A glutamate sits among the leucines, alanines and phenylalanines of a mostly helical patch on our target, a B12-binding N-terminal domain-containing protein from Eubacterium. The binder modelled against this patch is a 119-residue nanobody.

Target sequence: MEFKVITNLMANLEEENLMLAIDEFLALNPSREEGLYVIEACRQGTEKVGTLFEAGEYFAGDLLLAGQLFREVKKRLEPVVGSGLDDLKSGAIALGPVYGDGQEDGNEIFRRLVEMAGFIVINPCCKGSLQHSTN

Starting nanobody: QVQLVESGGGLVQPGGSLRLSCAASGSISSLNALGWYRQAPGEQRESVASMVNGELILYADSVKGRFTISRDNAKNTVALQMNSLKPEDTAVYYCHAARLRGGISTNYWGQGTQVTVSS

Computed backbone of the complex, before any changes:
């Protein structure tokens, strides 16, 4: 990963440093291919936020912030990479019996929050197979 | 607050090399970005190389593979090694730094050093 620093800034939710890195990158008039690499580095960062949320290290507010940061990065990079980035998801989050198992559960609001942050809600058994191909 | 002073510019033949150096009056480890810009006559200043948070190193496509940015925390300097120089690299080169403090980004600029690549 050539942009590992950007991945780490996103994963740590370091908004100011992340935006500085994006602005310094943009100042160099990068190619479309380089812009796509930065987008993917950010996506890997949001994916880590999702993993930390699953581990109890991050909370719902952190998911929302990650989603907001990723949307801002996509917006800033749109002149470089073009449109169509809205479909690129932040990652996938497995919700088990407590959060999303069962139709009668009151956790529908929580599922919608996760989806608002740009994450895909999945069955835990399928997370590995859906890493780069779902939605 | 932070003063940046460049050195190392000069006249060089095509294919030659120069090493620019930028001395800072404050600790460069407290600066969130360090880099080099250049401005040719009649053109806008353009970014050439950047080092963000001491780890992310970025280059303009026009200099990639020929220029190398580095820093020396002990000497409190940032350098630009310029190899395989071309006439198109002729410009005034400026040291640049950015600091983030309390959500505010502050930019610092050196006075510039002339690099001329000509036969």
């Amino acid at each position: 990963m050539e942009f590992k620093v950007i991945t780490n800034l996103m994963a740590n939710l370091e908004e100011e440093n992340l935006m500085l890195a994006i602005d310094e990158f943009l100042a160099l008039n990068p190619s479309r291919e380089e812009g796509l690499y930065v987008i993917e580095a950010c996506r890997q960062g949001t994916e880590k936020v999702g993993t930390l949320f699953e581990a109890g290290e991050y909370f719902a507010g952190d998911l929302l912030l990650a989603g907001q940061l990723f949307r801002e990065v996509k917006k800033r990079l749109e002149p470089v990479v073009g449109s169509g980035l809205d479909d690129l998801k932040s990652g996938a989050i497995a919700l088990g019996p407590v959060y999303g198992d069962g139709q009668e559960d009151g956790n529908e609001i929580f599922r919608r929050l996760v989806e608002m942050a740009g994450f895909i809600v999945i069955n835990p058994c399928c997370k590995g197979s859906l890493q780069h191909s779902t939605n | 607050q932070v003063q940046l002073v460049e050195s190392g510019g000069g006249l060089v033949q095509p294919g030659g090399s120069l090493r620019l150096s930028c001395a800072a009056s404050g600790s460069i480890s407290s600066l969130n970005a360090l880099g080099w810009y250049r401005q040719a006559p009649g053109e806008q200043r353009e970014s050439v190389a950047s080092m963000v948070n001491g780890e992310l190193i970025l280059y303009a496509d026009s200099v990639k593979g020929r220029f190398t940015i580095s820093r020396d925390n002990a000497k409190n300097t940032v350098a630009l090694q310029m190899n395989s120089l071309k006439p198109e690299d002729t410009a005034v080169y400026y040291c640049h730094a950015a600091r983030l403090r309390g959500g505010i980004s502050t930019n610092y600029w050196g006075q510039g050093t002339q690099v001329t690549v000509s036969s």

Every structure and change in binding here is a computed estimate, plausible perhaps, but never measured. Numbering runs sequentially along each chain, with no antibody scheme, and residues belong to the nanobody unless marked as the target's.

The glutamate, target E24, starts out hydrogen bonded to S50 and surrounded by A33, V52 and L58. CDR2 also covers the target's N-terminal residues, while CDR1 and CDR3 meet around target N17 and L20. This nanobody is the current lead until a design beats it.

Q: N32 in CDR1 hydrogen bonds to target N17 and rests on target L20, which A98 in CDR3 only grazes. What does N32D+A98I do?

A: Predicted binding is far weaker, and the nanobody has no reliable placement. A new negative charge near an acidic helix may be responsible, or the bulk at 98, or both.

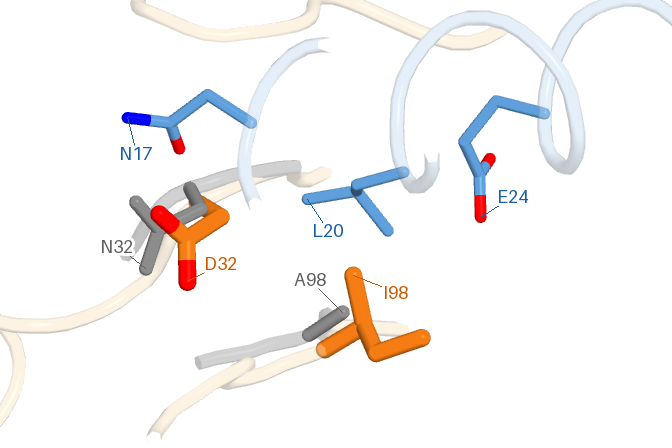
N32D+A98I laid onto the earlier pose near target N17, L20 and E24, with old side chains gray, new ones orange and target residues blue. Throughout, dashed lines are the polar contacts of just the one model drawn; the discussion ignores those that don't recur across predictions.

Q: Y59 in CDR2 brushes target L28, and the backbone of G103 in CDR3 hydrogen bonds to target E16. How does Y59K+G103S fare?

A: Computed binding goes down sharply, with no convincing complex. Losing the aromatic ring could unsettle CDR2, though its effect can't be separated from that of G103S.

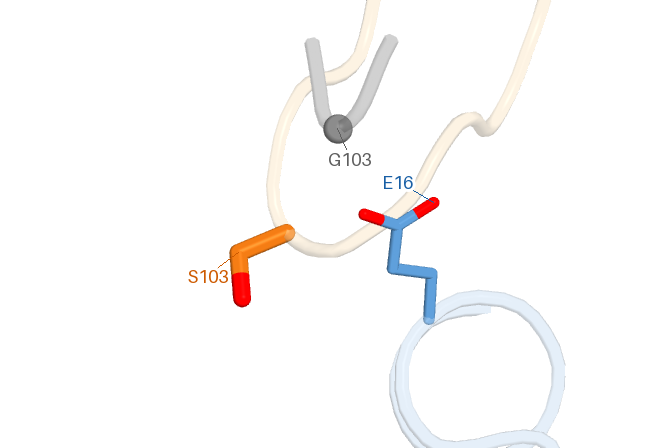
G103S laid onto the earlier pose beside target E16.

Q: In CDR2, N53 skims target L9 and N17, while L56 lies against target F3, V5 and I6. What comes of N53Q+L56M?

A: Predicted affinity rises, and this becomes the current lead. Q53 rests on target V5 and L9, and M56 keeps the leucine's partners. Elsewhere, A98 settles against target L20 and G103 loses its hydrogen bond. Longer, flexible side chains may fit this hydrophobic surface better, but neither substitution can claim the gain alone.

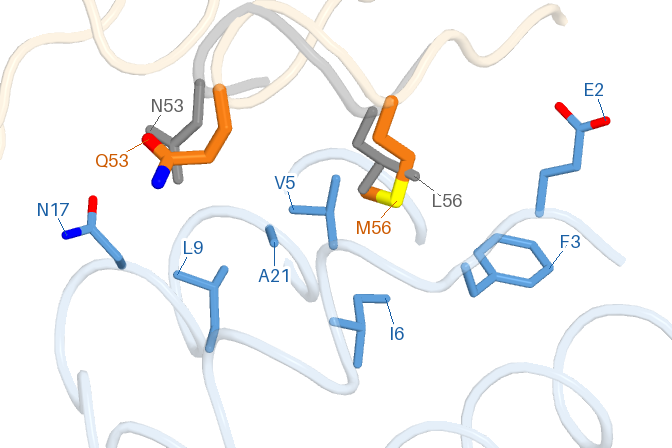
N53Q+L56M with target F3, V5, I6, L9 and N17.

Q: Y59 makes only glancing contact with target L28. What happens with Y59A alone?

A: The design comes out far behind in the prediction. The nanobody docks differently, with A59 just reaching target R112. So slight an original contact doesn't explain the loss; perhaps the tyrosine supports the nanobody's own structure.

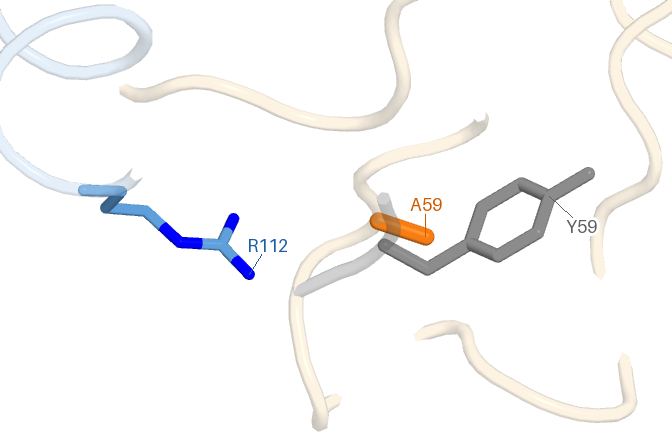
Y59A near target R112, with the old binder laid onto the new pose.

Q: M56 nestles against target F3, V5 and I6. How does M56I compare?

A: Predicted affinity is much lower, and no dependable pose emerges. Leucine and methionine both fit here, so the trouble is probably shape: isoleucine branches right beside the backbone.

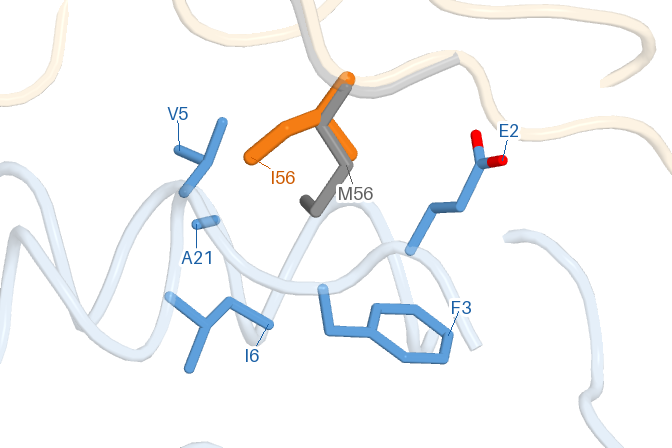
M56I laid onto the earlier pose by target F3, V5 and I6.

Q: S50 in CDR2 hydrogen bonds to target E24. What is the effect of S50G?

A: Computed binding drops steeply, leaving the docking uncertain. Glycine has no hydroxyl to offer, and covering a carboxylate without giving it a partner is likely costly.

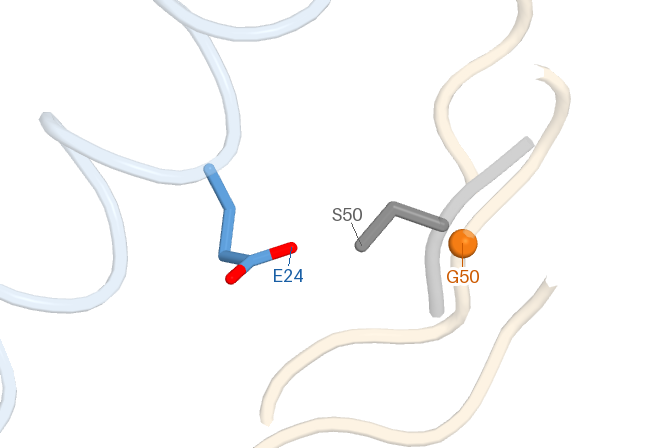
S50G laid onto the earlier pose next to target E24.

Q: Q53 contacts target V5 and L9, and L58 in CDR2 sits on target F25 and L28. Where does Q53N+L58V land?

A: Far behind the current lead in the prediction, without a trustworthy pose. The starting design docks with N53, so suspicion leans toward valine being too short for its hydrophobic partners, though it isn't tested alone.

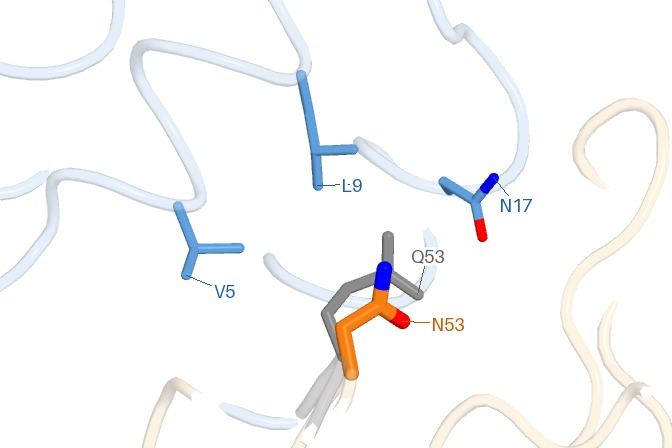
Q53N laid onto the earlier pose with target V5, L9 and N17.

Q: With L58 still against target F25 and L28, what does L58M bring?

A: Predicted binding is stronger, making this the current lead. M58 holds both partners and also lies against target E24, while Q53 gains a hydrogen bond to target N17. An unbranched chain probably follows the helix surface more closely.

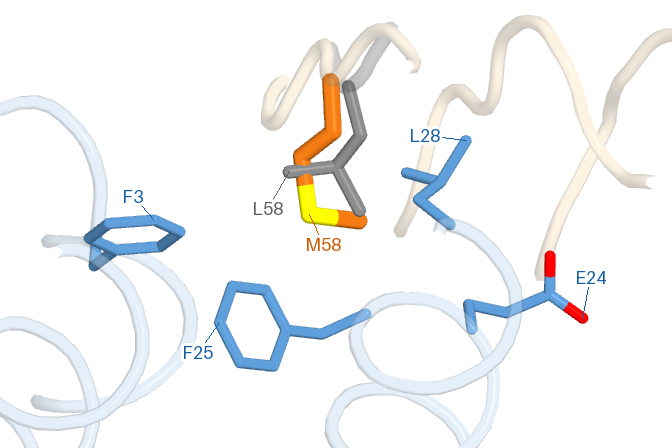
L58M among target F3, E24, F25 and L28.

Q: Q53 now touches target V5 and hydrogen bonds to target N17. What about Q53L?

A: Predicted affinity is essentially unchanged, so Q53 stays. L53 leans on target L9 and N17, M56 adds target A21, and G103 regains its bond to target E16, while A98 loses its packing against target L20. The gains and losses appear to cancel.

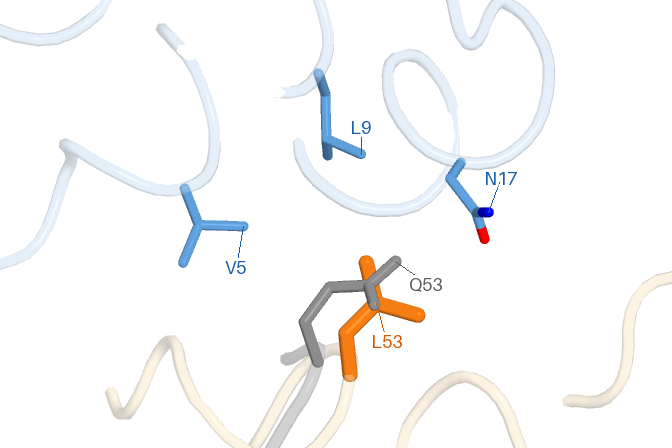
Q53L with target V5, L9 and N17.

Q: M56 still covers target F3, V5 and I6. What does M56I do with M58 in place?

A: Predicted affinity again falls a long way, and the pose is unreliable. The repeat suggests that isoleucine's shape is a poor match whether 58 is leucine or methionine.

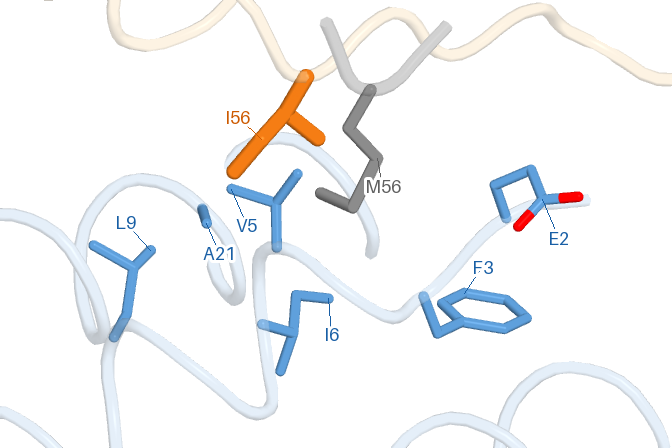
M56I with target F3, V5, I6, L9 and A21.

Q: A98 lies against target L20. How does A98I do by itself?

A: Computed binding goes far down, with no settled placement. In this version of CDR3, the larger side chain may crowd the interface or shift the loop.

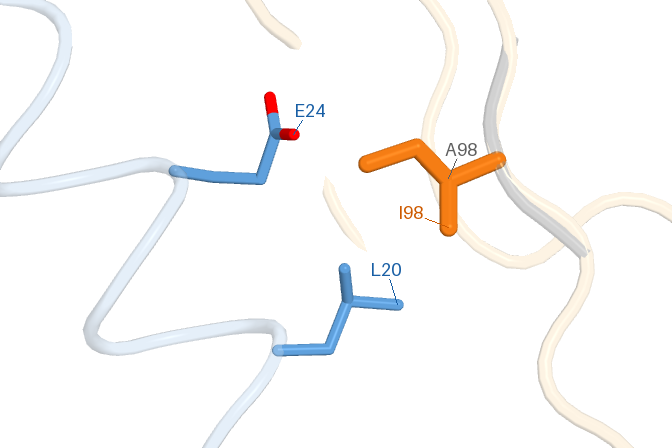
A98I laid onto the earlier pose near target L20 and E24.

Q: N32 meets target N17 and L20; M56 covers target F3, V5 and I6; and M58 spans target E24, F25 and L28. What follows from N32D+M56L+M58L?

A: Much weaker predicted binding, and no credible complex. Both leucines occur in the starting design, which hints at N32D: aspartate can't donate a side-chain hydrogen bond and may be repelled by the acidic helix. Giving up the methionines could contribute too.

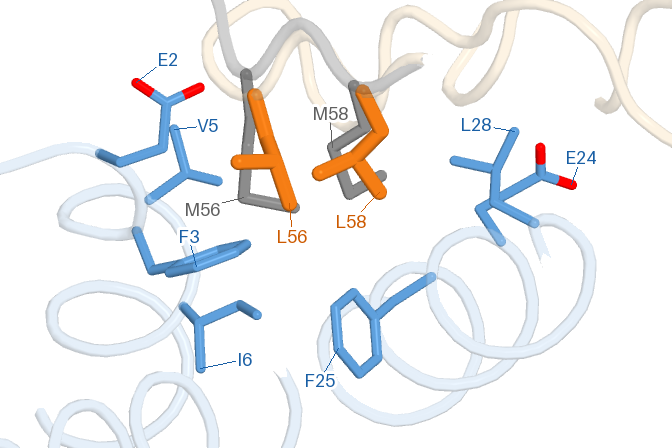
M56L+M58L laid onto the earlier pose by target F3, V5, I6, E24, F25 and L28.

Q: S50 bonds to target E24, while I57 and Y59 lightly touch target E2 and L28, respectively. How does S50R+I57V+Y59I turn out?

A: Predicted affinity is far lower, with no clear docking. Arginine complements glutamate in charge but may not fit in a serine's space. The design also loses Y59, whose replacement by alanine is costly alone.

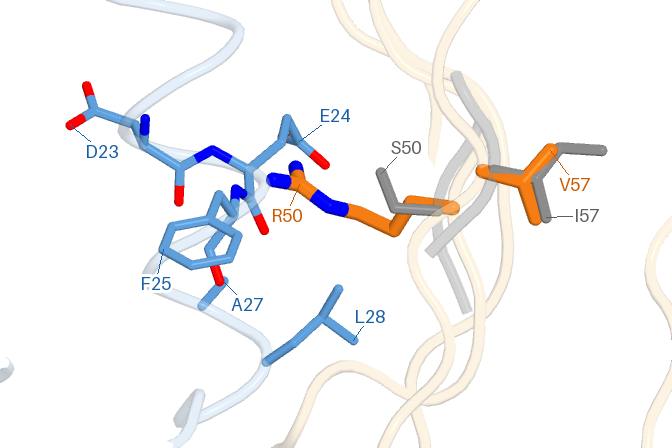
S50R+I57V laid onto the earlier pose near target D23, E24, F25 and L28.

Q: In CDR3, A98 rests on target L20, while G103 and S105 graze target E16 and L20, respectively. What does A98I+G103R+S105R do?

A: Computed binding goes up, and the design takes over as the current lead. R103 lies along target E16 and forms a salt bridge with it. R105 forms another with target D23, despite coming near the like-charged target R76, and both I98 and R105 press on target L20.

Matching the helix's negative charges is the likely benefit. Since A98I alone does so poorly, the arginines seem either to outweigh its cost or to position the loop so that it fits.

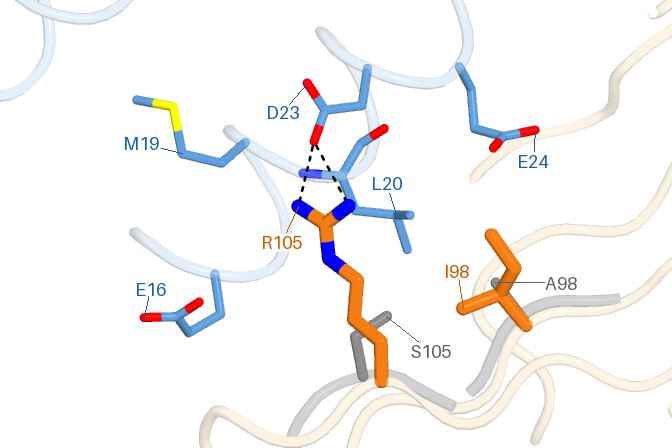
A98I+S105R with target E16, M19, L20, D23 and E24.

Q: S50 partners target E24, and M56 sits on target F3, V5 and I6. What is the result of S50Y+M56S?

A: Predicted binding is much weaker, and no pose can be trusted. Tyrosine is probably too big for 50 and serine too small and polar for 56; either might be enough.

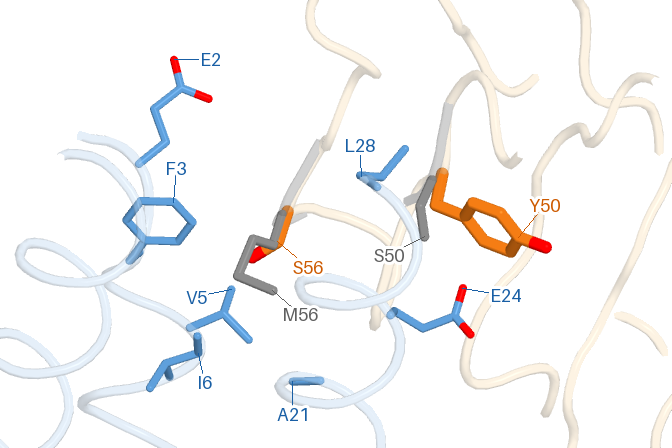
S50Y+M56S laid onto the earlier pose by target F3, V5, I6 and E24.

Q: Q53 engages target V5 and N17, I98 and R105 share target L20, and R105 pairs with target D23. How does Q53P+I98Y+R105F compare?

A: It comes out far behind in the prediction, with its placement unresolved. Proline removes a hydrogen-bonding group and constrains the backbone, tyrosine adds bulk, and phenylalanine can't form a salt bridge. Any of these could matter.

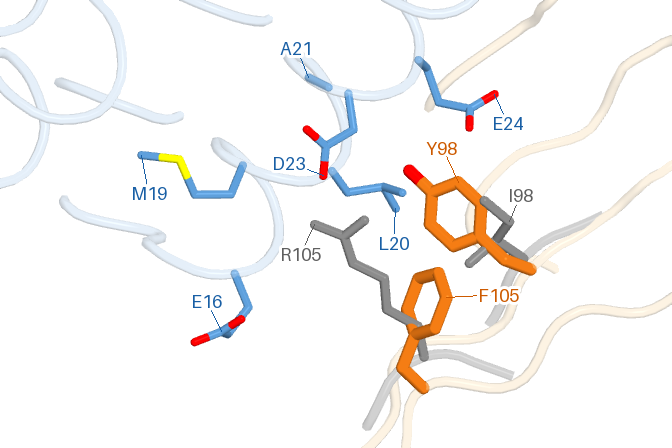
I98Y+R105F laid onto the earlier pose near target L20, D23 and E24.

Q: H96 in CDR3 only just reaches target E24. What happens with H96F?

A: Predicted affinity falls sharply. The nanobody adopts a different pose, with F96 against target D105, G106 and I109. Histidine's faint contact explains little, although a polar ring may be a better neighbor for the glutamate.

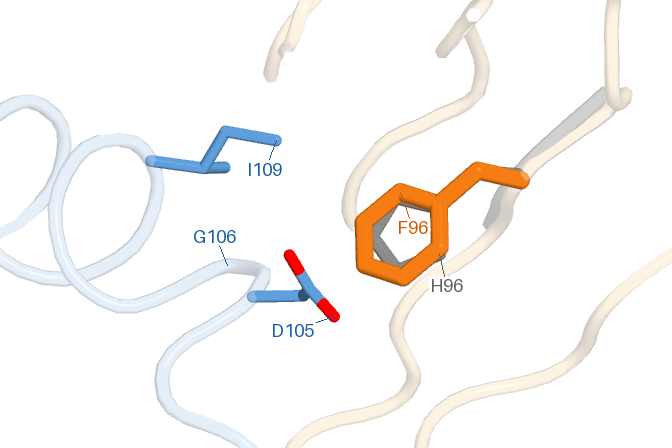
H96F with target D105, G106 and I109, the old binder laid onto the new pose.

The best design overall carries N53Q+L56M+L58M+A98I+G103R+S105R. Its predicted binding is far stronger than the starting nanobody's, and its interface is modelled with confidence.

Final sequence: QVQLVESGGGLVQPGGSLRLSCAASGSISSLNALGWYRQAPGEQRESVASMVQGEMIMYADSVKGRFTISRDNAKNTVALQMNSLKPEDTAVYYCHAIRLRGRIRTNYWGQGTQVTVSS

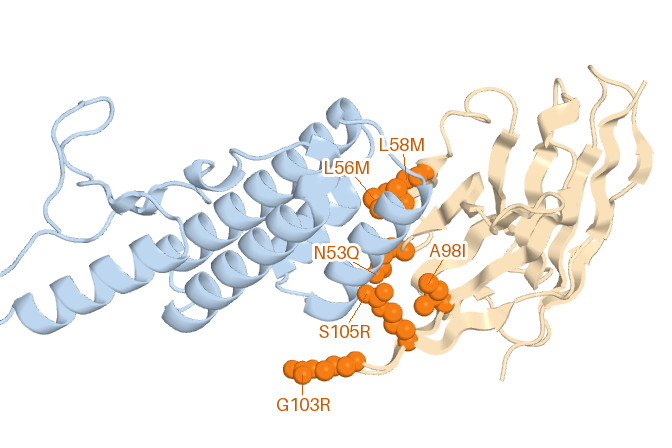
The final complex, with the target pale blue, the binder pale orange and side chains that differ from the start as orange spheres.

Against this target, the predictions favor a small hydrogen-bond donor at 50 facing target E24, with A33 and V52 close around it. They favor flexible hydrophobic side chains in CDR2: methionine at 56 over target F3, V5 and I6, where leucine also fits, and methionine at 58 over target F25 and L28. Position 53 is more forgiving, taking glutamine or leucine about equally.

Along the helix, the favored arrangement keeps a neutral N32 bonded to target N17, covers target L20 with I98 and L100, and sets arginines at 103 and 105 against target E16 and D23. In the framework, S47 rests on target A27 and L28, and K64 pairs with target E34.

The predictions argue against glycine at 50, isoleucine at 56, alanine at 59, phenylalanine at 96, and isoleucine at 98 without the accompanying arginines. Bulk at 50, aspartate at 32 and short side chains at 56 or 58 also look unfavorable, though they appear only alongside other substitutions.